The target is a DUF922 domain-containing protein from Saccharospirillum, possibly a single domain of it, and the binder is a small protein of 68 residues. Every structure and every binding effect described here is computed; none has been measured.

The target's sequence: MKGMSVVLLAFMSTAVWAQVHTELDWQPYPVRLAEGETLAEALDRSSPIRQRALVYHATTDWQVQWRFWWQNSDHGCVIERVRTDVTVQIQLPELVDGTAAQQAEFSDYREALRVHEEGHQQFALEAGEAIDRALQQLPPASNCRALEVDANALGHHILERVREREFDYDRRTNHGETQGAWME

The starting binder's sequence: MKKKRVWRSILLSKEPVEDDDEDTSDSVVVTVVGSSLDPDLMLSIVNVKVNGVVTERRPLFYLEEVEE

Predicted structure:
């Protein structure tokens, strides 16, 4: 009834494109209630996530790294090997005190935040897979400097297109609110 | 008004670049970072490695929205 060990490995890497190396790092931050604070007030005060004078309760930071090796030949310069790495860091709040009712309300909000931030993670993973595949199929260039220009332009182009879709995701979900990530 | 994104270069940072040095062969490593909090931000660093040592570092890139 199961081929569990092999299937489990495929789940983490997707069976088709297991050559992209990925790492996910969860970075919780503590939220503590002061006397008389609502959960929303405690979140706003406790969050370390600030940008342009706004406070955010969660964030997804990503890094995509592609590395390629070339072979210089009579027919120009060609990609010999590609390695692509994706690192994702998600910051989410954790309520460290409060009543059982406050913990339950917080848990619902945190789960909605997680779902939203995992949406951002999926775009980063998609970009890494697309870049790795595209670079492995990069046509030869007349020289290795030209190969580098072609490879890096392609990688950046793919990231730009995926980022546009990631921006659309935030617009469609109203930064997670349609997924339940809202608090008064 | 219409907006579009264009690549912009910025002056190189003096900040060290983290790199995987499992392989000493000649290669190019490109690192791009971004955040869900700023959809217009993509910082890009290109490192050229020769014999496992970074010998060339190119300017950071980012996407910038401009008016058309």
């Amino acid at each position: 009834m199961k081929g569990m060990s092999v299937v489990l490995l495929a789940f983490m890497s997707t069976a088709v494109w297991a050559q992209v190396h990925t790492e996910l790092d969860w970075q919780p931050y503590p939220v503590r209630l002061a006397e008389g604070e609502t959960l929303a007030e405690a979140l706003d005060r406790s969050s370390p996530i600030r940008q342009r004078a706004l406070v955010y309760h969660a964030t997804t930071d990503w890094q995509v790294q592609w590395r390629f090796w070339w072979q210089n030949s009579d027919h120009g310069c060609v990609i010999e090997r590609v390695r692509t790495d994706v690192t994702v860091q998600i910051q989410l709040p954790e309520l460290v005190d409060g009543t059982a009712a406050q913990q339950a309300e917080f848990s619902d909000y945190r789960e909605a935040l997680r779902v939203h931030e995992e949406g951002h993670q999926q775009f980063a993973l998609e970009a890494g897979e697309a870049i790795d595949r595209a670079l492995q199929q990069l046509p030869p260039a007349s020289n290795c400097r030209a190969l580098e220009v072609d490879a890096n332009a392609l990688g950046h182009h793919i990231l730009e297109r995926v980022r546009e879709r990631e921006f659309d995701y935030d617009r469609r979900t109203n930064h997670g609110e349609t997924q339940g990530a809202w608090m008064e | 008004m219409k907006k579009k994104r264009v690549w912009r270069s910025i002056l190189l940072s003096k900040e060290p670049v983290e790199d995987d040095d499992e392989d000493t062969s000649d290669s190019v490593v490109v690192t791009v970072v971004g955040s869900s909090l700023d959809p217009d931000l993509m910082l890009s660093i290109v490192n050229v490695k020769v014999n496992g040592v970074v010998t060339e570092r190119r300017p950071l890139f980012y996407l910038e929205e401009v008016e058309e």

How does the starting design sit on the target? Its second strand, from Ser27 to Ser35, lies along a target strand running from Asp61 to Phe68. The two are stitched together backbone to backbone: binder Val28 pairs with target Phe68, Val30 with Trp66, Val32 with Val64 and Gly34 with Trp62, and Ser36, just past the strand, pairs with Thr60. Around this seam, binder Asp23 forms a salt bridge with target Arg81, and Asp38 forms one with Arg52. Leu37 rests against target Tyr56 and Thr59. Met42 reaches target Trp62, Leu159 and Arg163, while Ser44 hydrogen-bonds to His156. On the fourth strand, binder Glu56 and Arg58 form salt bridges with target Arg145 and Glu148.

Each mutant below changes the parent sequence, meaning the best design so far by prediction. A mutation is carried forward only when its mutant is predicted to bind better.

Does the binder bind the target better with G34I? No, about the same, by prediction, so the parent sequence stays as it is. Gly34 sits in the second strand and has no side chain; only its backbone pairs with target Trp62. Isoleucine keeps that pairing and adds greasy contact with Trp62, Leu159 and Arg163. Meanwhile, binder Val32 and Met42 lose their own contact with Trp62. The new contact probably just replaces the old.

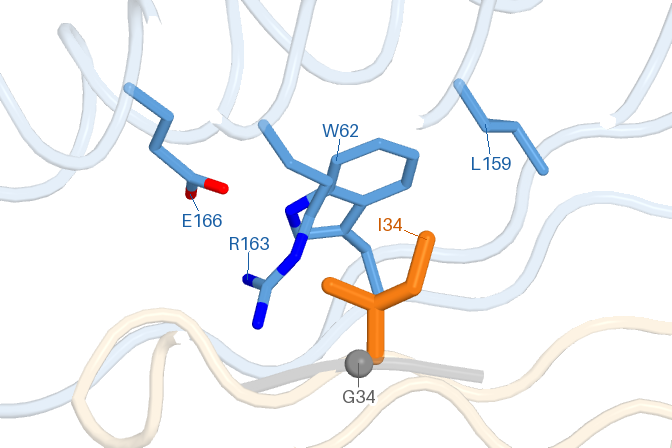
Close-up of G34I, with the old side chain in gray, the new one in orange and target residues Trp62, Leu159, Arg163 and Glu166 in blue. The close-ups each come from a single predicted structure, whose polar contacts are dashed; the text follows the consensus of the predictions, so the two can differ.

Would you expect V29T to help this binder engage the target? Yes, it should help, and by a large margin in the predictions, so Thr29 joins the parent sequence. Residue 29 is in the second strand, against target Gln65 and Arg67, and it touches the same two residues after the mutation. Threonine is close to valine in size but carries a hydroxyl, which probably suits these polar neighbors better than a purely greasy surface. Elsewhere, binder Arg5 gains a salt bridge with target Glu160, and Asp21 gains one with Arg67.

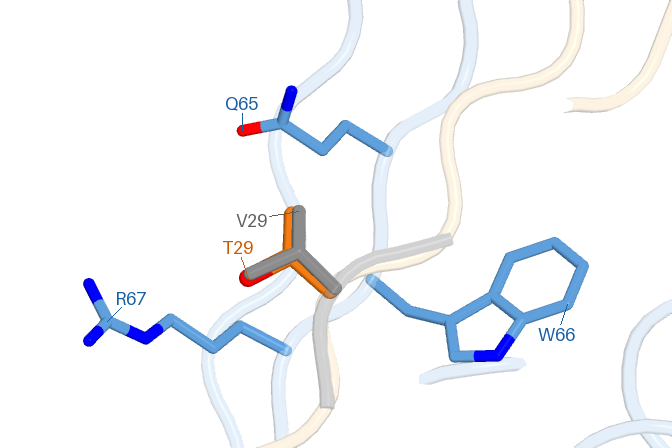
Close-up of V29T, with target residues Gln65, Trp66 and Arg67.

Would N51G leave the binder binding the target any differently from the parent sequence? Yes, more weakly, according to the model, and Asn51 stays. This residue sits in the loop between the third and fourth strands and has no steady contact with the target, before or after. Glycine is more flexible, so the mutation may loosen the turn, though the contacts cannot confirm it. What they do show is the loss of the salt bridge between binder Arg5 and target Glu160, while the partner of target Glu148 changes from binder Arg57 to Arg58.

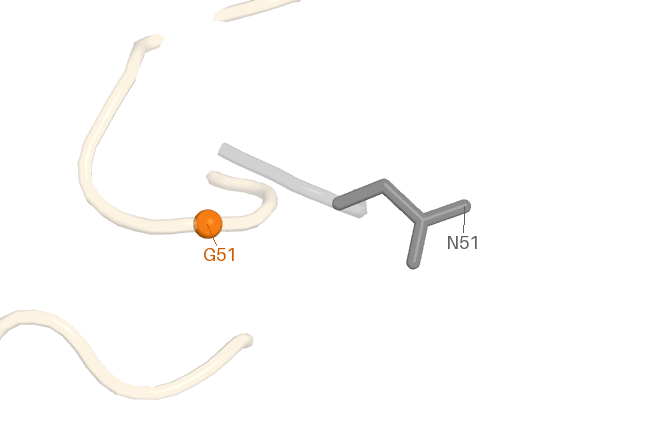
Close-up of N51G, where no target residue is close enough to be drawn.

Does N47Q strengthen the binding of the binder to the target? No, predicted binding stays about the same, and the parent sequence is kept. Residue 47 is in the third strand and makes no steady contact as either asparagine or glutamine. Both side chains are polar amides, glutamine being slightly longer, so a small effect is plausible. The modelled pose does shift: the salt bridges of binder Arg5 and Asp21 disappear, and Glu22 replaces Asp23 as the partner of target Arg81.

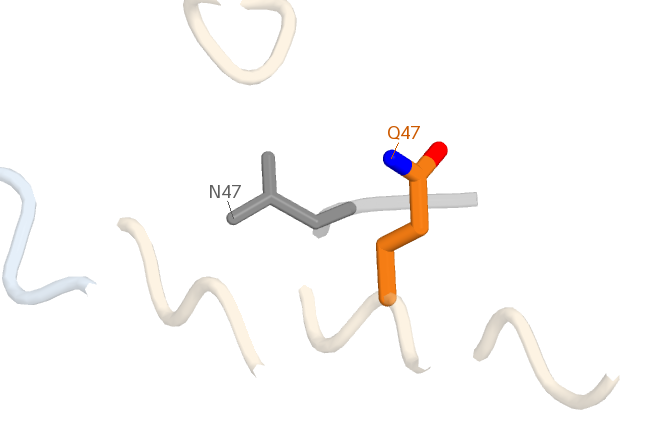
Close-up of N47Q, with the old binder laid onto the new pose and no target residue close enough to be drawn.

Does the binder bind the target better with V33T? No, worse, the predictions say, and Val33 stays. Residue 33 lies in the second strand against target Gln63, and threonine still touches it. This is the same exchange that scores so well at position 29, so a hydroxyl is evidently not welcome everywhere along the strand. The pose shifts too, and binder Arg5 loses its salt bridge with target Glu160. The unchanged local contact does not explain the result.

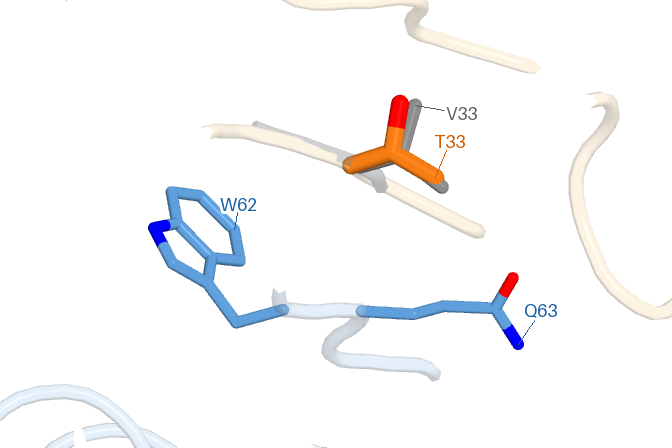
Close-up of V33T, with target residues Trp62 and Gln63.

Would you expect D23E to help this binder engage the target? No, it should hinder engagement, and the predicted drop is large, so Asp23 stays. This loop residue forms a salt bridge with target Arg81. Glutamate has the same charge and keeps that bridge, and it even gains a hydrogen bond and contact with Trp69. On paper the site looks richer, so charge is not the issue; the longer side chain may fit less well. Binder Arg57 also loses its salt bridge with target Glu148, while Glu56 gains one with Arg145.

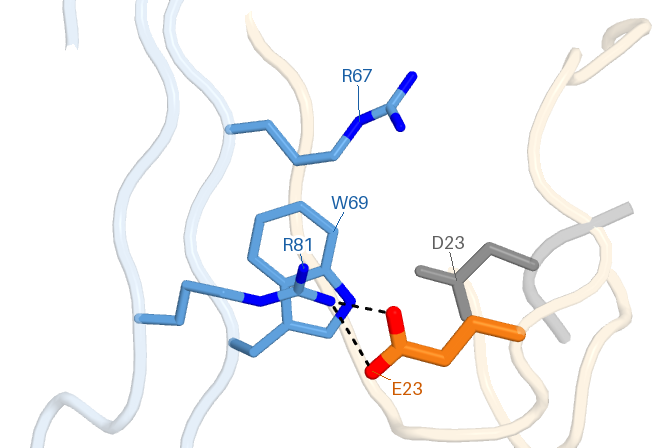
Close-up of D23E, with target residues Arg67, Trp69 and Arg81.

Would R57M leave the binder binding the target any differently from the parent sequence? Yes, more weakly, by prediction, and Arg57 is retained. In the fourth strand, Arg57 forms a salt bridge with target Glu148, although target Arg145, of like charge, is also nearby. Methionine is uncharged and makes no steady contact at all. Losing the attraction to Glu148 likely costs more than is gained by removing the repulsion from Arg145. The whole pose also shifts.

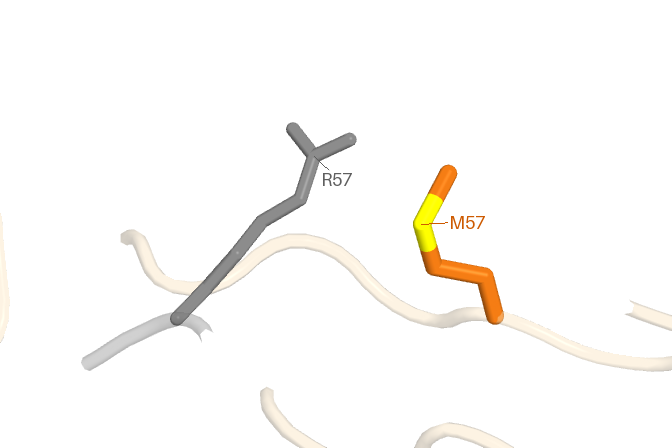
Close-up of R57M, with the old binder laid onto the new pose and no target residue close enough to be drawn.

Does R57F strengthen the binding of the binder to the target? No, binding is predicted to get weaker, and Arg57 stays once more. Phenylalanine brings an aromatic ring but no charge, so the salt bridge with target Glu148 is gone here too, and the ring finds no steady partner. Binder Met42 also loses its contact with target Glu160. With a flexible chain and a flat ring both falling short, the missing positive charge is the likeliest common cause.

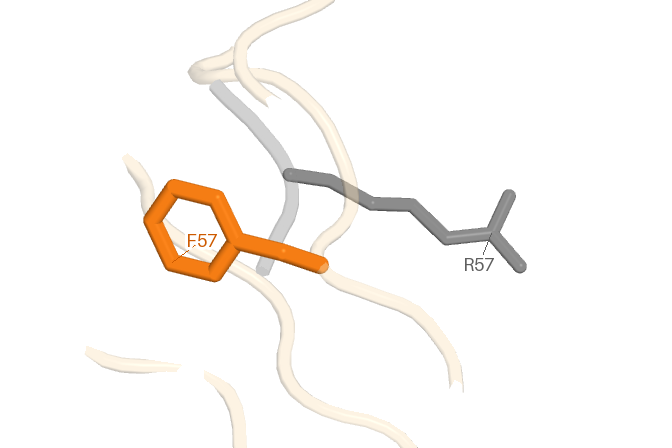
Close-up of R57F, with the old binder laid onto the new pose and no target residue close enough to be drawn.

Does the binder bind the target better with V30I? No, far worse, in the model's estimate, so Val30 stays. This residue is in the middle of the second strand, paired through its backbone with target Trp66 and resting on that tryptophan. Isoleucine keeps both interactions and also reaches target Phe68 and Asn152. It is only slightly larger than valine, but the space here may be too tight even for that. The salt bridge between binder Asp21 and target Arg67 is lost as well.

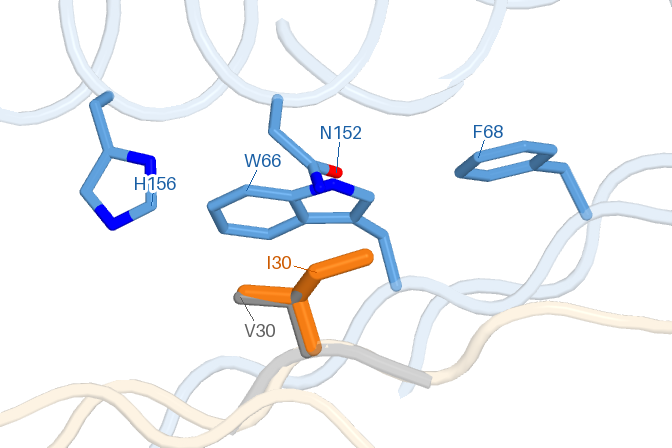
Close-up of V30I, with target residues Trp66, Phe68, Asn152 and His156.

Would you expect S35N to help this binder engage the target? No, it should hinder engagement, according to the predictions, and Ser35 stays. At the end of the second strand, serine hydrogen-bonds to target Thr59 and Asp61, and its backbone bonds to Arg163. Asparagine keeps all of these and adds a bond to the backbone of Thr60. The local contacts therefore don't explain the loss; the bulkier side chain may simply fit less comfortably.

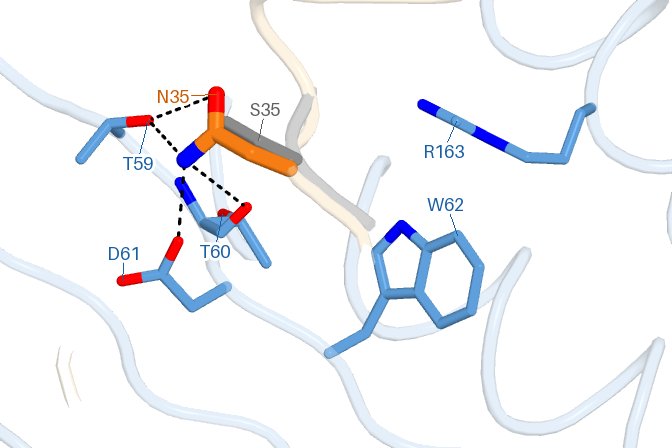
Close-up of S35N, with target residues Thr59, Thr60, Asp61, Trp62 and Arg163.

Would V28M leave the binder binding the target any differently from the parent sequence? No, essentially no differently, by prediction, and the parent sequence is unchanged. Val28, near the start of the second strand, pairs with target Phe68 through its backbone and touches Phe68, Trp70 and Glu148. Methionine keeps the pairing and two of the three contacts, letting go of Trp70. Both side chains are hydrophobic, which probably explains why the swap matters so little.

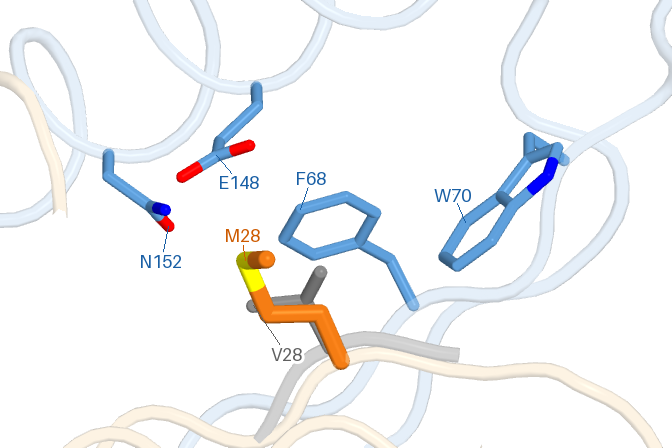
Close-up of V28M, with target residues Phe68, Trp70, Glu148 and Asn152.

Does T31W strengthen the binding of the binder to the target? No, binding is expected to get weaker, and Thr31 remains. In the second strand, threonine rests on target Gln63 and hydrogen-bonds to Gln65. Tryptophan still touches Gln63 but gives up the bond to Gln65. It is also far larger than threonine, and that bulk may be hard to place here.

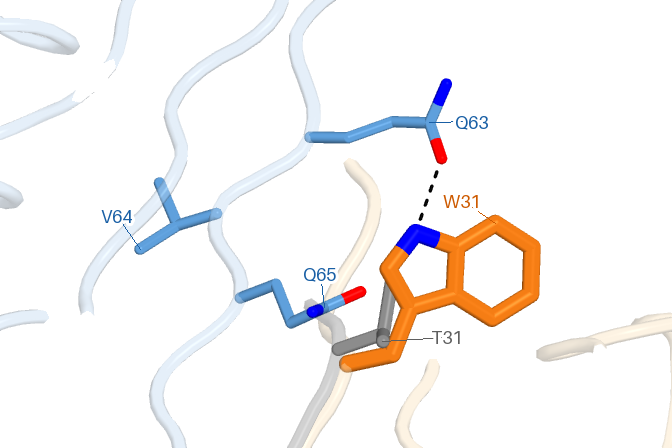
Close-up of T31W, with target residues Gln63, Val64 and Gln65.

Does the binder bind the target better with L41V? No, worse, as modelled, so Leu41 stays. This residue opens the third strand, where its backbone hydrogen-bonds to target Arg163. With the shorter valine that bond is no longer seen, and the side chain only grazes Arg52 and Arg163. The salt bridges of binder Arg5 and Asp21 vanish too. The smaller side chain may hold this stretch less firmly in place.

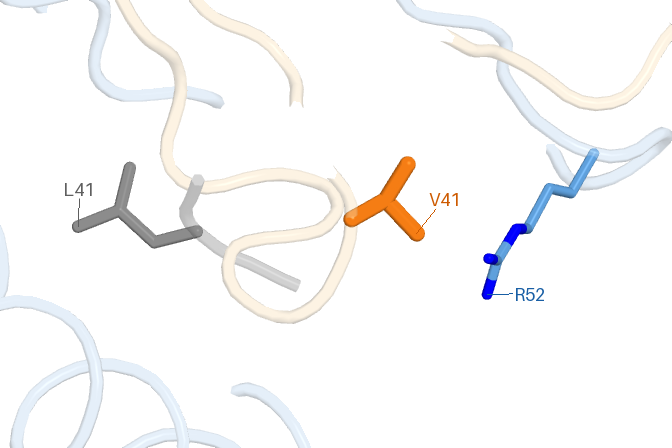
Close-up of L41V, with the old binder laid onto the new pose and target residue Arg52.

Would you expect L37Y to help this binder engage the target? No, it should hinder engagement severely, by prediction, and Leu37 stays. In the loop after the second strand, leucine nestles against target Tyr56 and Thr59. With tyrosine, the model can no longer place the binder on the target with any certainty, so there are no new contacts to interpret. Tyrosine is bulkier and more polar, and either property could be at fault.

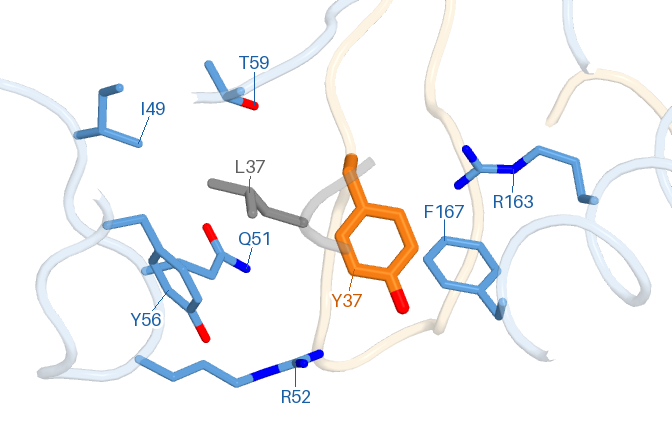
Close-up of L37Y, with the mutant laid onto the earlier design's pose and target residues Ile49, Gln51, Arg52, Tyr56, Thr59, Arg163 and Phe167.

Would P59F leave the binder binding the target any differently from the parent sequence? Yes, far more strongly, the predictions say, so Phe59 is carried forward. Pro59, in the fourth strand, only brushes target His156, and phenylalanine makes no steady contact at all. Any benefit is therefore probably indirect: proline fits poorly in strands, and replacing it may steady this one. Elsewhere, binder Trp7 gains contact with target Arg163 and Leu37 with Ile49, while Arg5 loses its salt bridge with Glu160.

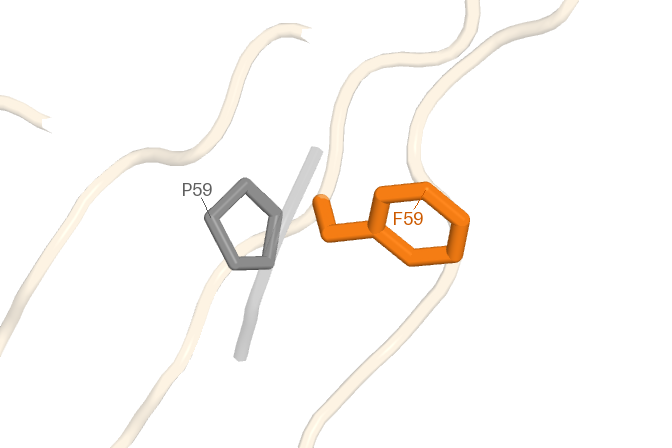
Close-up of P59F, with the old binder laid onto the new pose and no target residue close enough to be drawn.

Does T31L strengthen the binding of the binder to the target? No, predicted binding stays about the same, and Thr31 is kept. Leucine still rests on target Gln63 but, like tryptophan at this position, loses the hydrogen bond to Gln65. Since leucine does no harm, that bond seems dispensable, and tryptophan's size becomes the likelier reason for its poor showing.

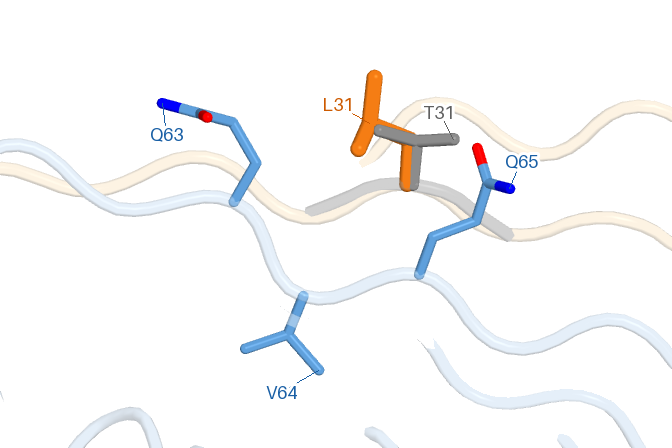
Close-up of T31L, with target residues Gln63, Val64 and Gln65.

Does the binder bind the target better with V28A? No, about the same, by prediction, and Val28 stays. Alanine is smaller and loses the contacts with target Trp70 and Glu148, yet it still touches Phe68 and keeps the backbone pairing with it. Since methionine is also neutral here, the pairing probably matters more than the size of the side chain.

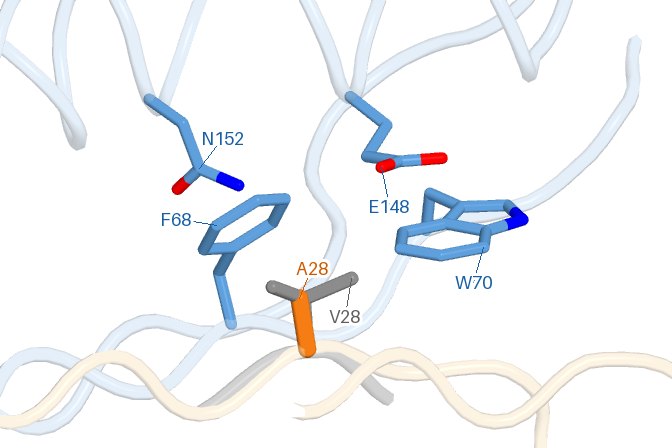
Close-up of V28A, with target residues Phe68, Trp70, Glu148 and Asn152.

Which design comes out best overall? It is the starting sequence with V29T and P59F, predicted to bind far better than the start.

The best design's sequence: MKKKRVWRSILLSKEPVEDDDEDTSDSVTVTVVGSSLDPDLMLSIVNVKVNGVVTERRFLFYLEEVEE

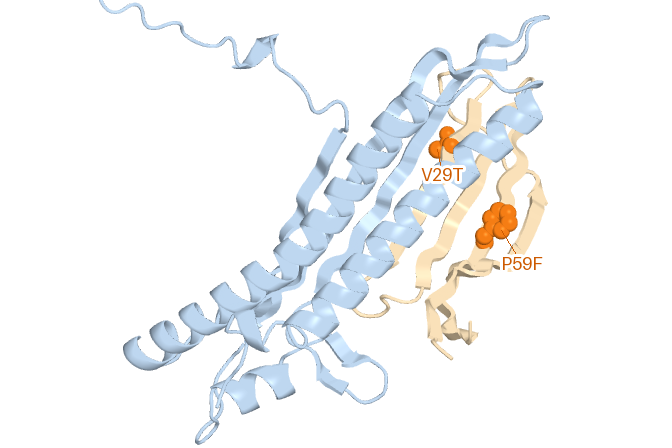
The whole final complex, with the target in pale blue, the binder in pale orange and the side chains that differ from the start as orange spheres.

So what does this target want from a binder? Above all, the predictions favor a strand that pairs with target residues 60 to 68, with side chains chosen position by position. Threonine is preferred at 29, beside target Gln65 and Arg67, but valine at 33. Position 30, against Trp66, wants valine and does not take even isoleucine. Positions 28 and 34 are forgiving of the hydrophobic residues tried, and 31 accepts threonine or leucine but not bulky tryptophan.

Around the strand, the predictions favor a compact leucine at 37, near target Tyr56 and Thr59, leucine at 41 and small serine at 35. Charge matters at the edges: aspartate at 23 faces target Arg81, where the longer glutamate does badly, and arginine at 57 faces Glu148, where neither uncharged replacement holds up.

Positions away from the interface count too. Phenylalanine is favored over proline at 59 and asparagine over glycine at 51, perhaps because they support the binder's own shape, while 47 takes either amide. What is best avoided is added bulk in the tight spots along the strand, lost charge opposite Glu148, and the assumption that more contacts mean tighter binding: D23E, V30I and S35N all gain contacts nearby and are still predicted to bind worse.